The target is a PH domain-containing protein from Aphanomyces astaci.

Target sequence: MLILVEGYVKKRCANWPVMRRRYCMLAVDDSQPSSSSPKIKVMLRSYKHEEARHASIDSFVSSHVVKCIGEWTGKGNLHTYPNAFVVETLQSKLFHCSADTLEDKVRWTTAIAVYDRLSVGSSCTAAVVHTPASYVRLSDATGMHSVLLKLI

Starting binder sequence: MKLKEAKKEAKKLDEEYKKRKDELVDKFKKLMENGESIVSEESQKKFKELLEFAEKVAKALAKVEKAEKK

Predicted complex (target, then binder):
């Protein structure tokens, strides 16, 4: 198992009113590759805090297979969360995330953009952003027009 | 830094990032086609180098945004 990125993020399930800070880890589970079409799993694991992750990689409170990463406006009840992105999972969960810095957002989104393109048969076609410039320009979402100016 | 210069630098870095990302993805695809690991120590190092460059692009874009607000 390869760790791509880890760190604190504010995270919630979509439609949940409260963002919680979790120590998150994005990792690749590289199953024994076949000669023709190896399948790669990208996993998002959440831990109560950094110490839990360092004590045991298996001490996560949740683990989900990432399908893709996409855009979220960051709009909350009282304010807009900065450096916002969304993670879509195969377990039918949609996680709204807010990174502490733009650099952190770029780490998360770049990692998924690279490894998503390695999968045979796309795991996600919507909301995938492949360059830091795209994420920065789309962080000020204005609805449909700011969502995914990528090629269809 | 002036807005025009900040935009030029950010565009230059973003174009180089896209090239490096495409090269890395192509390299990993060839490894997978040959049944070789993409999670080796060498592959991890190359991925980290791409992330560091992506952060450089993000910093350059932040300067453009700051300059636009003046």

All structures and outcomes described here are computed predictions, and none has been checked by experiment.

## Leu51Phe

When Leu51Phe is introduced into the binder's second helix, the complex with the target is predicted to be weaker. Leu51 rests against the target's Thr110, whereas the variant cannot be placed reliably on the target. A rigid aromatic ring may fit this helical surface less well than leucine.

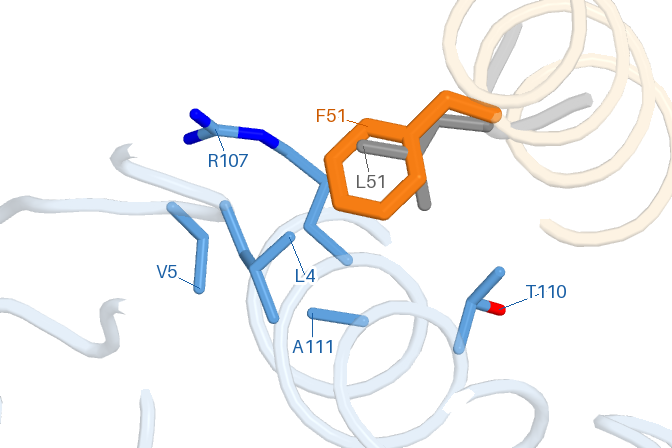
Leu51Phe near the target's Arg107, Thr110 and Ala111, with the old side chain in gray, the new one in orange and target residues in blue. In every panel, a dashed line is a polar contact in that particular model; the text goes by what most predictions agree on, which may be fewer bonds.

## Phe47Ala

Relative to the parent sequence, Phe47Ala gives a roughly equivalent binder in the prediction. From the second helix, Phe47 contacts the target's Leu4, Ala111, Val114 and Tyr115, while alanine only grazes Tyr115. The binder shifts and makes new contacts, including its Lys11 with the target's Ile152 and its Lys21 with Ala113, which may compensate for the missing ring.

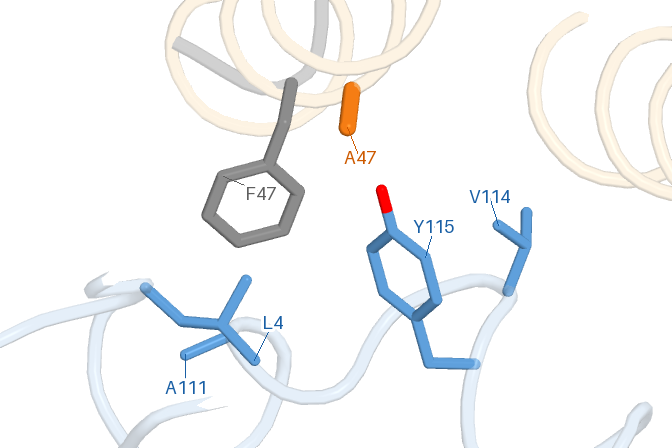
Phe47Ala with the target's Leu4, Ala111, Val114 and Tyr115.

## Asp22Gln

Asp22Gln, in the first helix, is predicted to be detrimental to binding. Asp22 forms a salt bridge with the target's Arg117, and the variant has no well-defined binding mode. Neutral glutamine cannot pair charges with arginine, a plausible cost in this parent sequence.

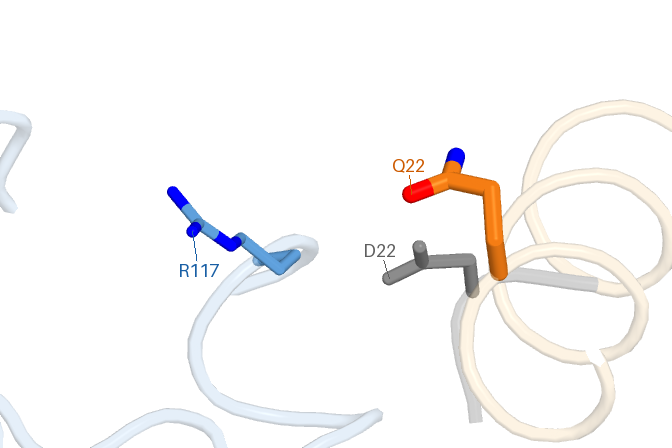
Asp22Gln with the target's Arg117.

## Ala54Leu

With Ala54Leu, the binder is expected to grip the target less well. Ala54, in the second helix, lightly touches the target's Val106, Thr110 and Pro132, but with leucine the placement becomes uncertain. The space between these residues is probably too small for a larger side chain.

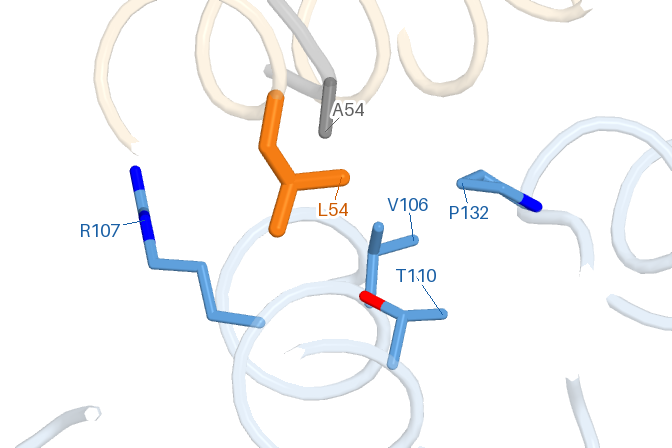
Ala54Leu among the target's Val106, Arg107, Thr110 and Pro132.

## Leu50Lys

When Leu50Lys is introduced, the modelled complex is far weaker. Leu50 lies on the second helix against the target's Thr110, and no dependable arrangement emerges for lysine. Covering a charged group without a partner is costly, which may be the difficulty here.

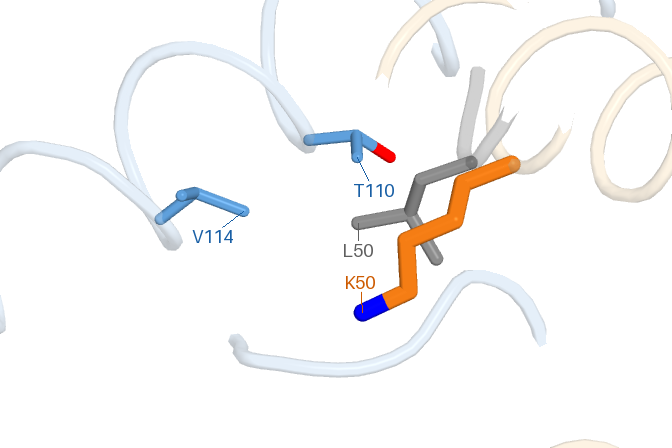
Leu50Lys laid onto the parent's pose, with the target's Thr110 and Val114.

## Ile38Phe

Relative to the parent sequence, Ile38Phe makes a poorer predicted binder. Ile38, in the loop between the binder's helices, nestles against the target's Ile40 and Tyr115. The variant's position on the target is unresolved. Both side chains are hydrophobic, so size or shape is the likelier problem.

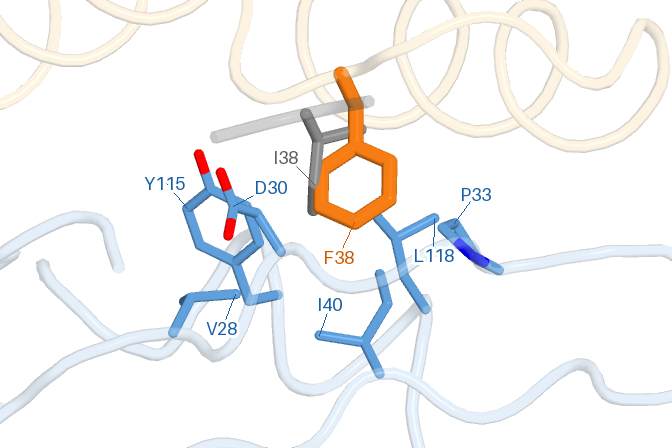
Ile38Phe near the target's Val28, Ile40, Tyr115 and Leu118.

## Glu55Asn

Glu55Asn is computed to be unfavorable for binding. Glu55, in the second helix, lies against the target's Glu103 and Arg107 and forms a salt bridge with the arginine. The variant yields no trustworthy complex. Short, polar asparagine presumably gives up the charge pair without offering good packing in exchange.

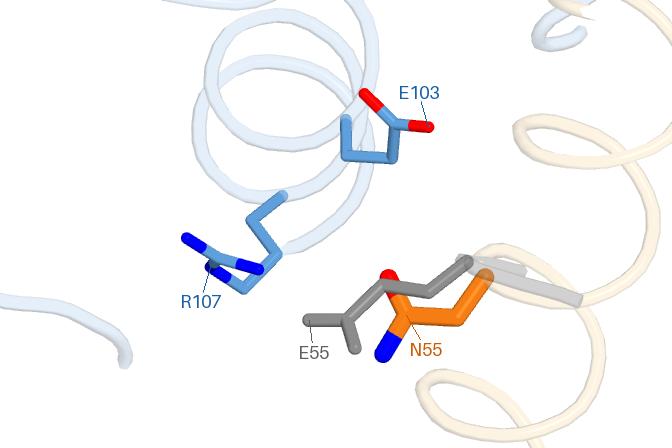
Glu55Asn with the target's Glu103 and Arg107.

## Val25Ala

With Val25Ala, the predicted grip on the target loosens. Val25 extends from the first helix to the target's Val114 and Arg117, while the alanine variant has no clear bound position. Removing two methyl groups probably leaves this patch underfilled.

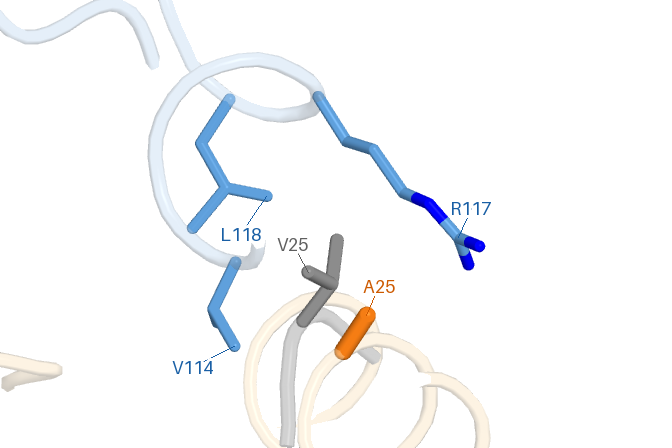
Val25Ala with the target's Val114, Arg117 and Leu118.

## Ala58Asp

When Ala58Asp is introduced, a weaker complex is predicted. Ala58, in the second helix, sits against the target's Leu102 and Val106, and the variant cannot be docked with confidence. A carboxylate is likely a poor replacement for a methyl group beside these nonpolar residues.

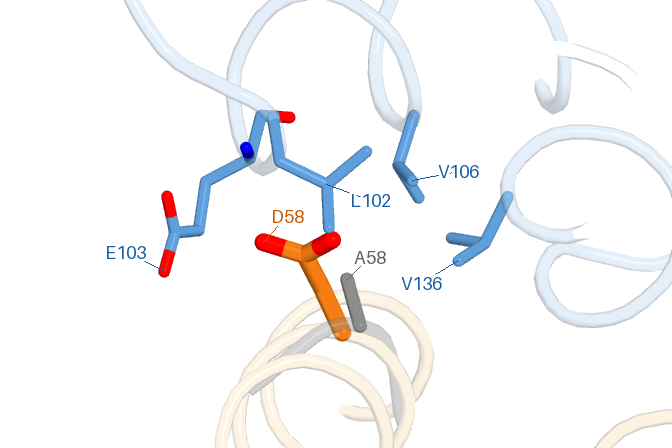
Ala58Asp laid onto the parent's pose, with the target's Leu102, Glu103, Val106 and Val136.

## Leu50Glu

Relative to the parent sequence, Leu50Glu is expected to make a poorer binder. Leucine's contact with the target's Thr110 again gives way to an uncertain binding mode. Since both charges are unfavorable, lysine more so, this second-helix position appears to need a nonpolar side chain.

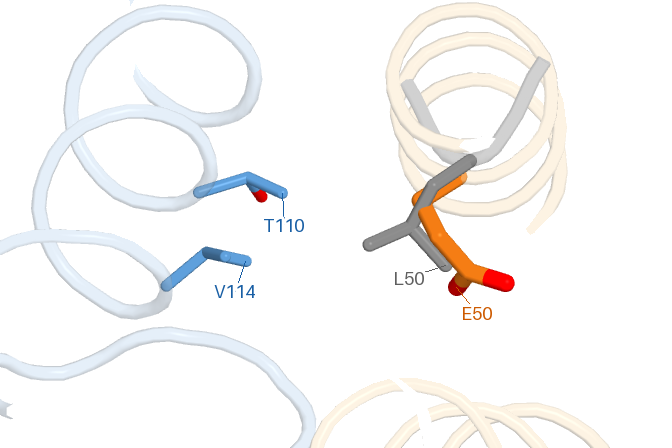
Leu50Glu with the target's Thr110 and Val114.

## Ala58Tyr

Ala58Tyr is predicted to impair binding. Alanine fits against the target's Leu102 and Val106, but no reliable complex is found with tyrosine. Together with the aspartate variant, this suggests a close approach of the second helix that leaves little room for bulk or charge.

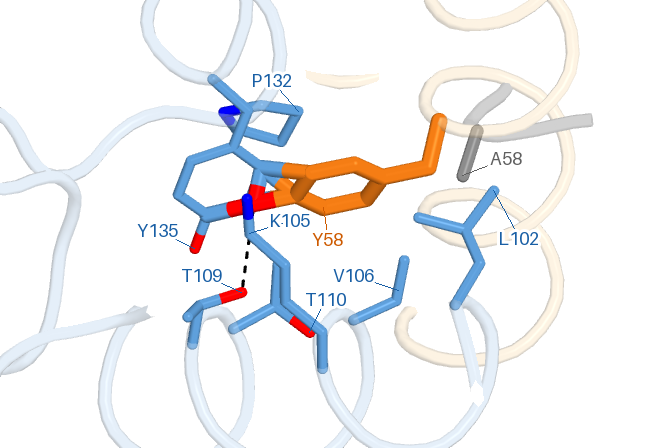
Ala58Tyr near the target's Leu102, Val106, Pro132 and Tyr135.

## Gly35Met

With Gly35Met, the binder is modelled to hold the target far less well. Gly35 lies in the connecting loop and has no consistent contact with the target, and the variant's placement is uncertain. The contacts do not explain so large a loss.

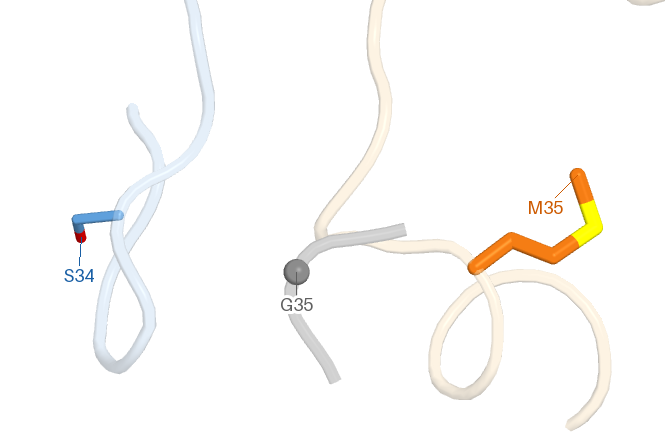
Gly35Met laid onto the parent's pose, with the target's Ser34.

## Gln44Tyr

When Gln44Tyr is introduced, the predicted complex is tighter. Gln44, early in the second helix, touches Leu2 on a target strand. Tyrosine keeps that contact and adds a hydrogen bond to the backbone of the target's Ile3. Elsewhere, the binder's Lys29 meets the target's Leu118, and its Lys21 is no longer close to the like charge of Arg117. A more hydrophobic partner for Leu2 may account for part of the gain. This variant becomes the parent sequence.

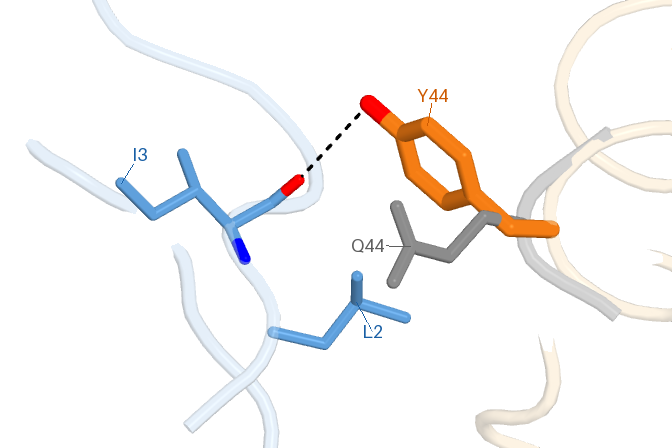
Gln44Tyr with the target's Leu2 and Ile3.

## Glu55Val

Relative to the new parent sequence, Glu55Val makes a better predicted binder. Here Glu55 contacts the target's Arg107 and forms a salt bridge with it. Valine gives up the bridge but fits against Glu103, Val106 and Arg107. The first helix also adjusts: the binder's Asp22 pairs with the target's Arg117, while its Asp14 loses hydrogen bonds to Thr131 and Ala133. Given the asparagine result, the benefit probably comes from nonpolar packing rather than from removing the charge alone. The substitution is carried forward.

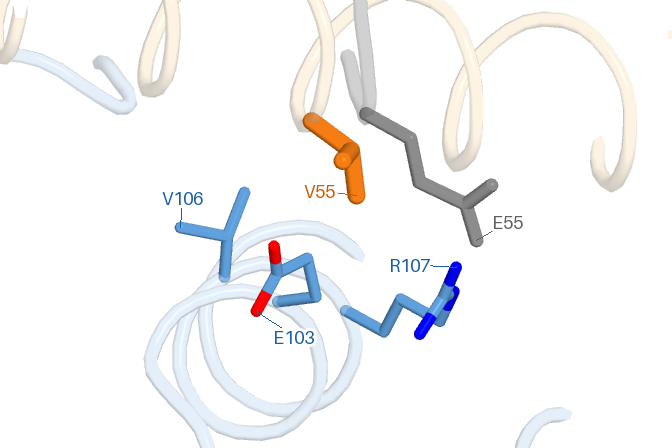
Glu55Val with the target's Glu103, Val106 and Arg107.

## Tyr44Val

Tyr44Val is predicted to be about neutral for binding. Valine loses the hydrogen bond to the backbone of the target's Ile3, but keeps the Leu2 contact and adds one with Leu4. Hydrophobic coverage of this strand apparently serves as well without the hydrogen bond. The parent sequence retains Tyr44.

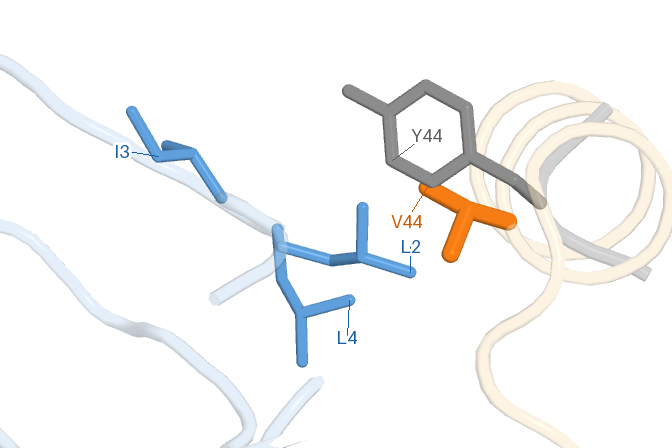
Tyr44Val with the target's Leu2, Ile3 and Leu4.

## Glu65Lys

With Glu65Lys, the computed grip on the target is about the same. Glu65, late in the second helix, only brushes the target's Leu148, and lysine rests on Ala141 instead. The indifference to charge reversal suggests a peripheral position. The substitution is not kept.

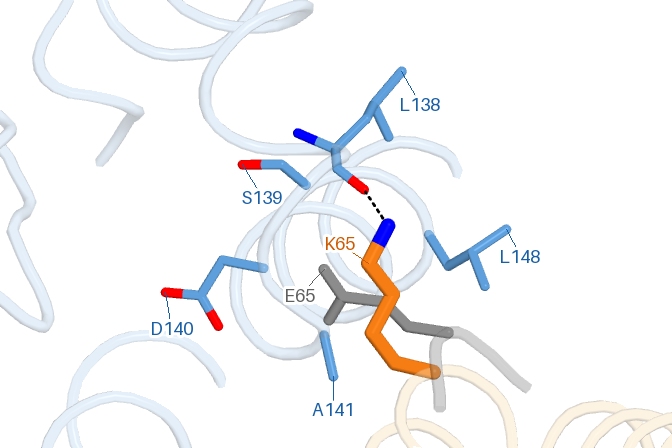
Glu65Lys near the target's Asp140, Ala141 and Leu148.

## Phe28Leu

When Phe28Leu is introduced, the complex is expected to be tighter. Phe28, in the first helix, contacts the target's Leu118, whereas leucine reaches both Leu118 and Tyr115. The smaller, more flexible side chain may settle better against this pair. The gain comes although the binder's Asp22 and Val25 lose their contacts with the target's Arg117, so that salt bridge is evidently dispensable here. Leu28 joins Tyr44 and Val55 in the parent sequence.

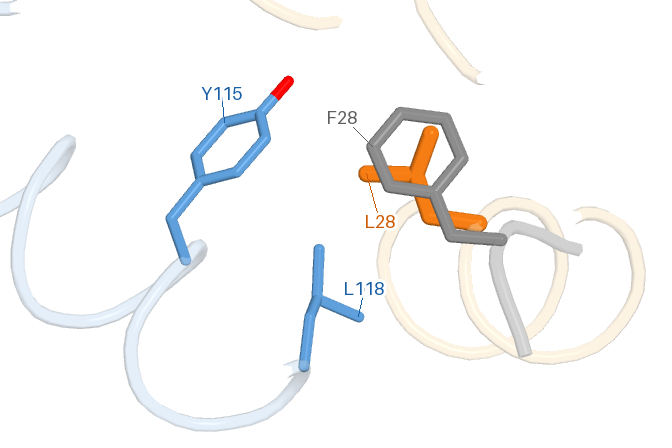
Phe28Leu with the target's Tyr115 and Leu118.

## Leu51Ile

Relative to the parent sequence, Leu51Ile gives a poorer binder in the model. Both side chains contact the target's Arg107, Thr110 and Ala111, so these contacts alone do not explain the decline. Farther along the second helix, the binder's Val57 loses the target's Pro132. Since phenylalanine was also unfavorable, the site may depend on leucine's particular shape, and Leu51 stays.

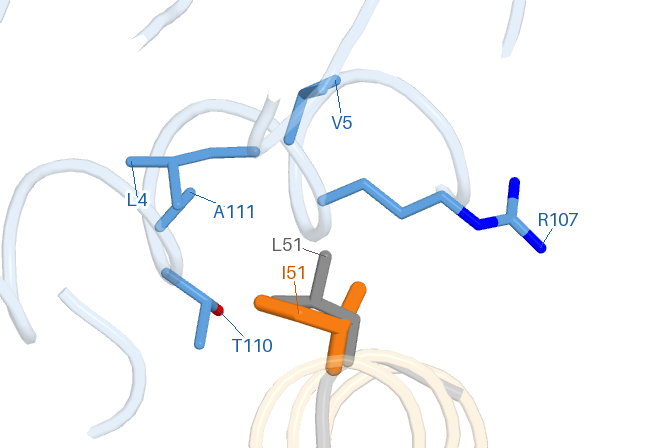
Leu51Ile near the target's Arg107, Thr110 and Ala111.

## Gly35Tyr

Gly35Tyr is expected to leave binding about unchanged. Glycine makes only glancing contact with the target's Pro33, while tyrosine lies against Pro33 and Ser34 in a target loop. This position can therefore accept a large side chain, at least in the present parent sequence, and the earlier methionine result remains unexplained. Gly35 is retained.

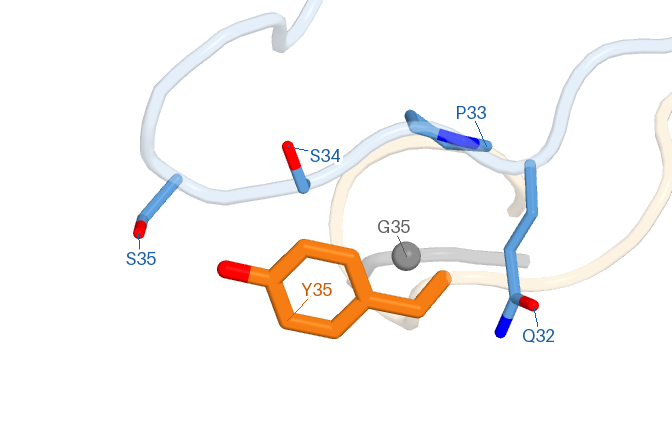
Gly35Tyr with the target's Gln32, Pro33, Ser34 and Ser35.

## The resulting design

The best design overall carries Phe28Leu, Gln44Tyr and Glu55Val. It is predicted to bind far better than the starting sequence, and its interface is modelled with confidence.

Final binder sequence: MKLKEAKKEAKKLDEEYKKRKDELVDKLKKLMENGESIVSEESYKKFKELLEFAVKVAKALAKVEKAEKK

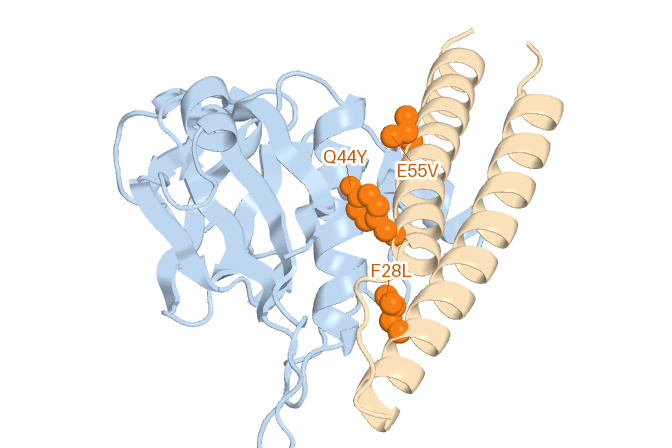
The whole final complex, with the target in pale blue, the binder in pale orange and the substituted side chains as orange spheres.

## What the predictions favor

The predictions favor a well-fitted, mostly nonpolar face along the target's helical stretch from Glu103 to Leu118. The binder's second helix supplies much of it, with leucine at 50 and 51, valine at 55, and small alanines at 54 and 58 near the target's Thr110 and Val106. Phe47 covers the target's Leu4, Ala111 and Tyr115, although alanine is tolerated there in the starting design, with a shifted pose.

Aliphatic side chains suit the neighboring patch, where the binder's Leu28, Met32 and Ile38 together cover the target's Ile40, Tyr115 and Leu118. At binder position 44, tyrosine and valine serve about equally against the target's Leu2. The binder's Tyr17, Val57 and Leu61 extend the interface to the target's Pro132 and Ala133.

Charge pairs flank this surface, joining the binder's Glu52 to the target's Arg107 and its Lys59 to Glu103, but neither was varied. At position 55, nonpolar packing is favored over a salt bridge.

The substitutions to avoid in the binder are charges at 50, aspartate at 58, added bulk at 38, 54 or 58, phenylalanine or isoleucine at 51, and asparagine at 55. Glutamine at 22, alanine at 25 and methionine at 35 are also disfavored, though each was examined only in the starting design.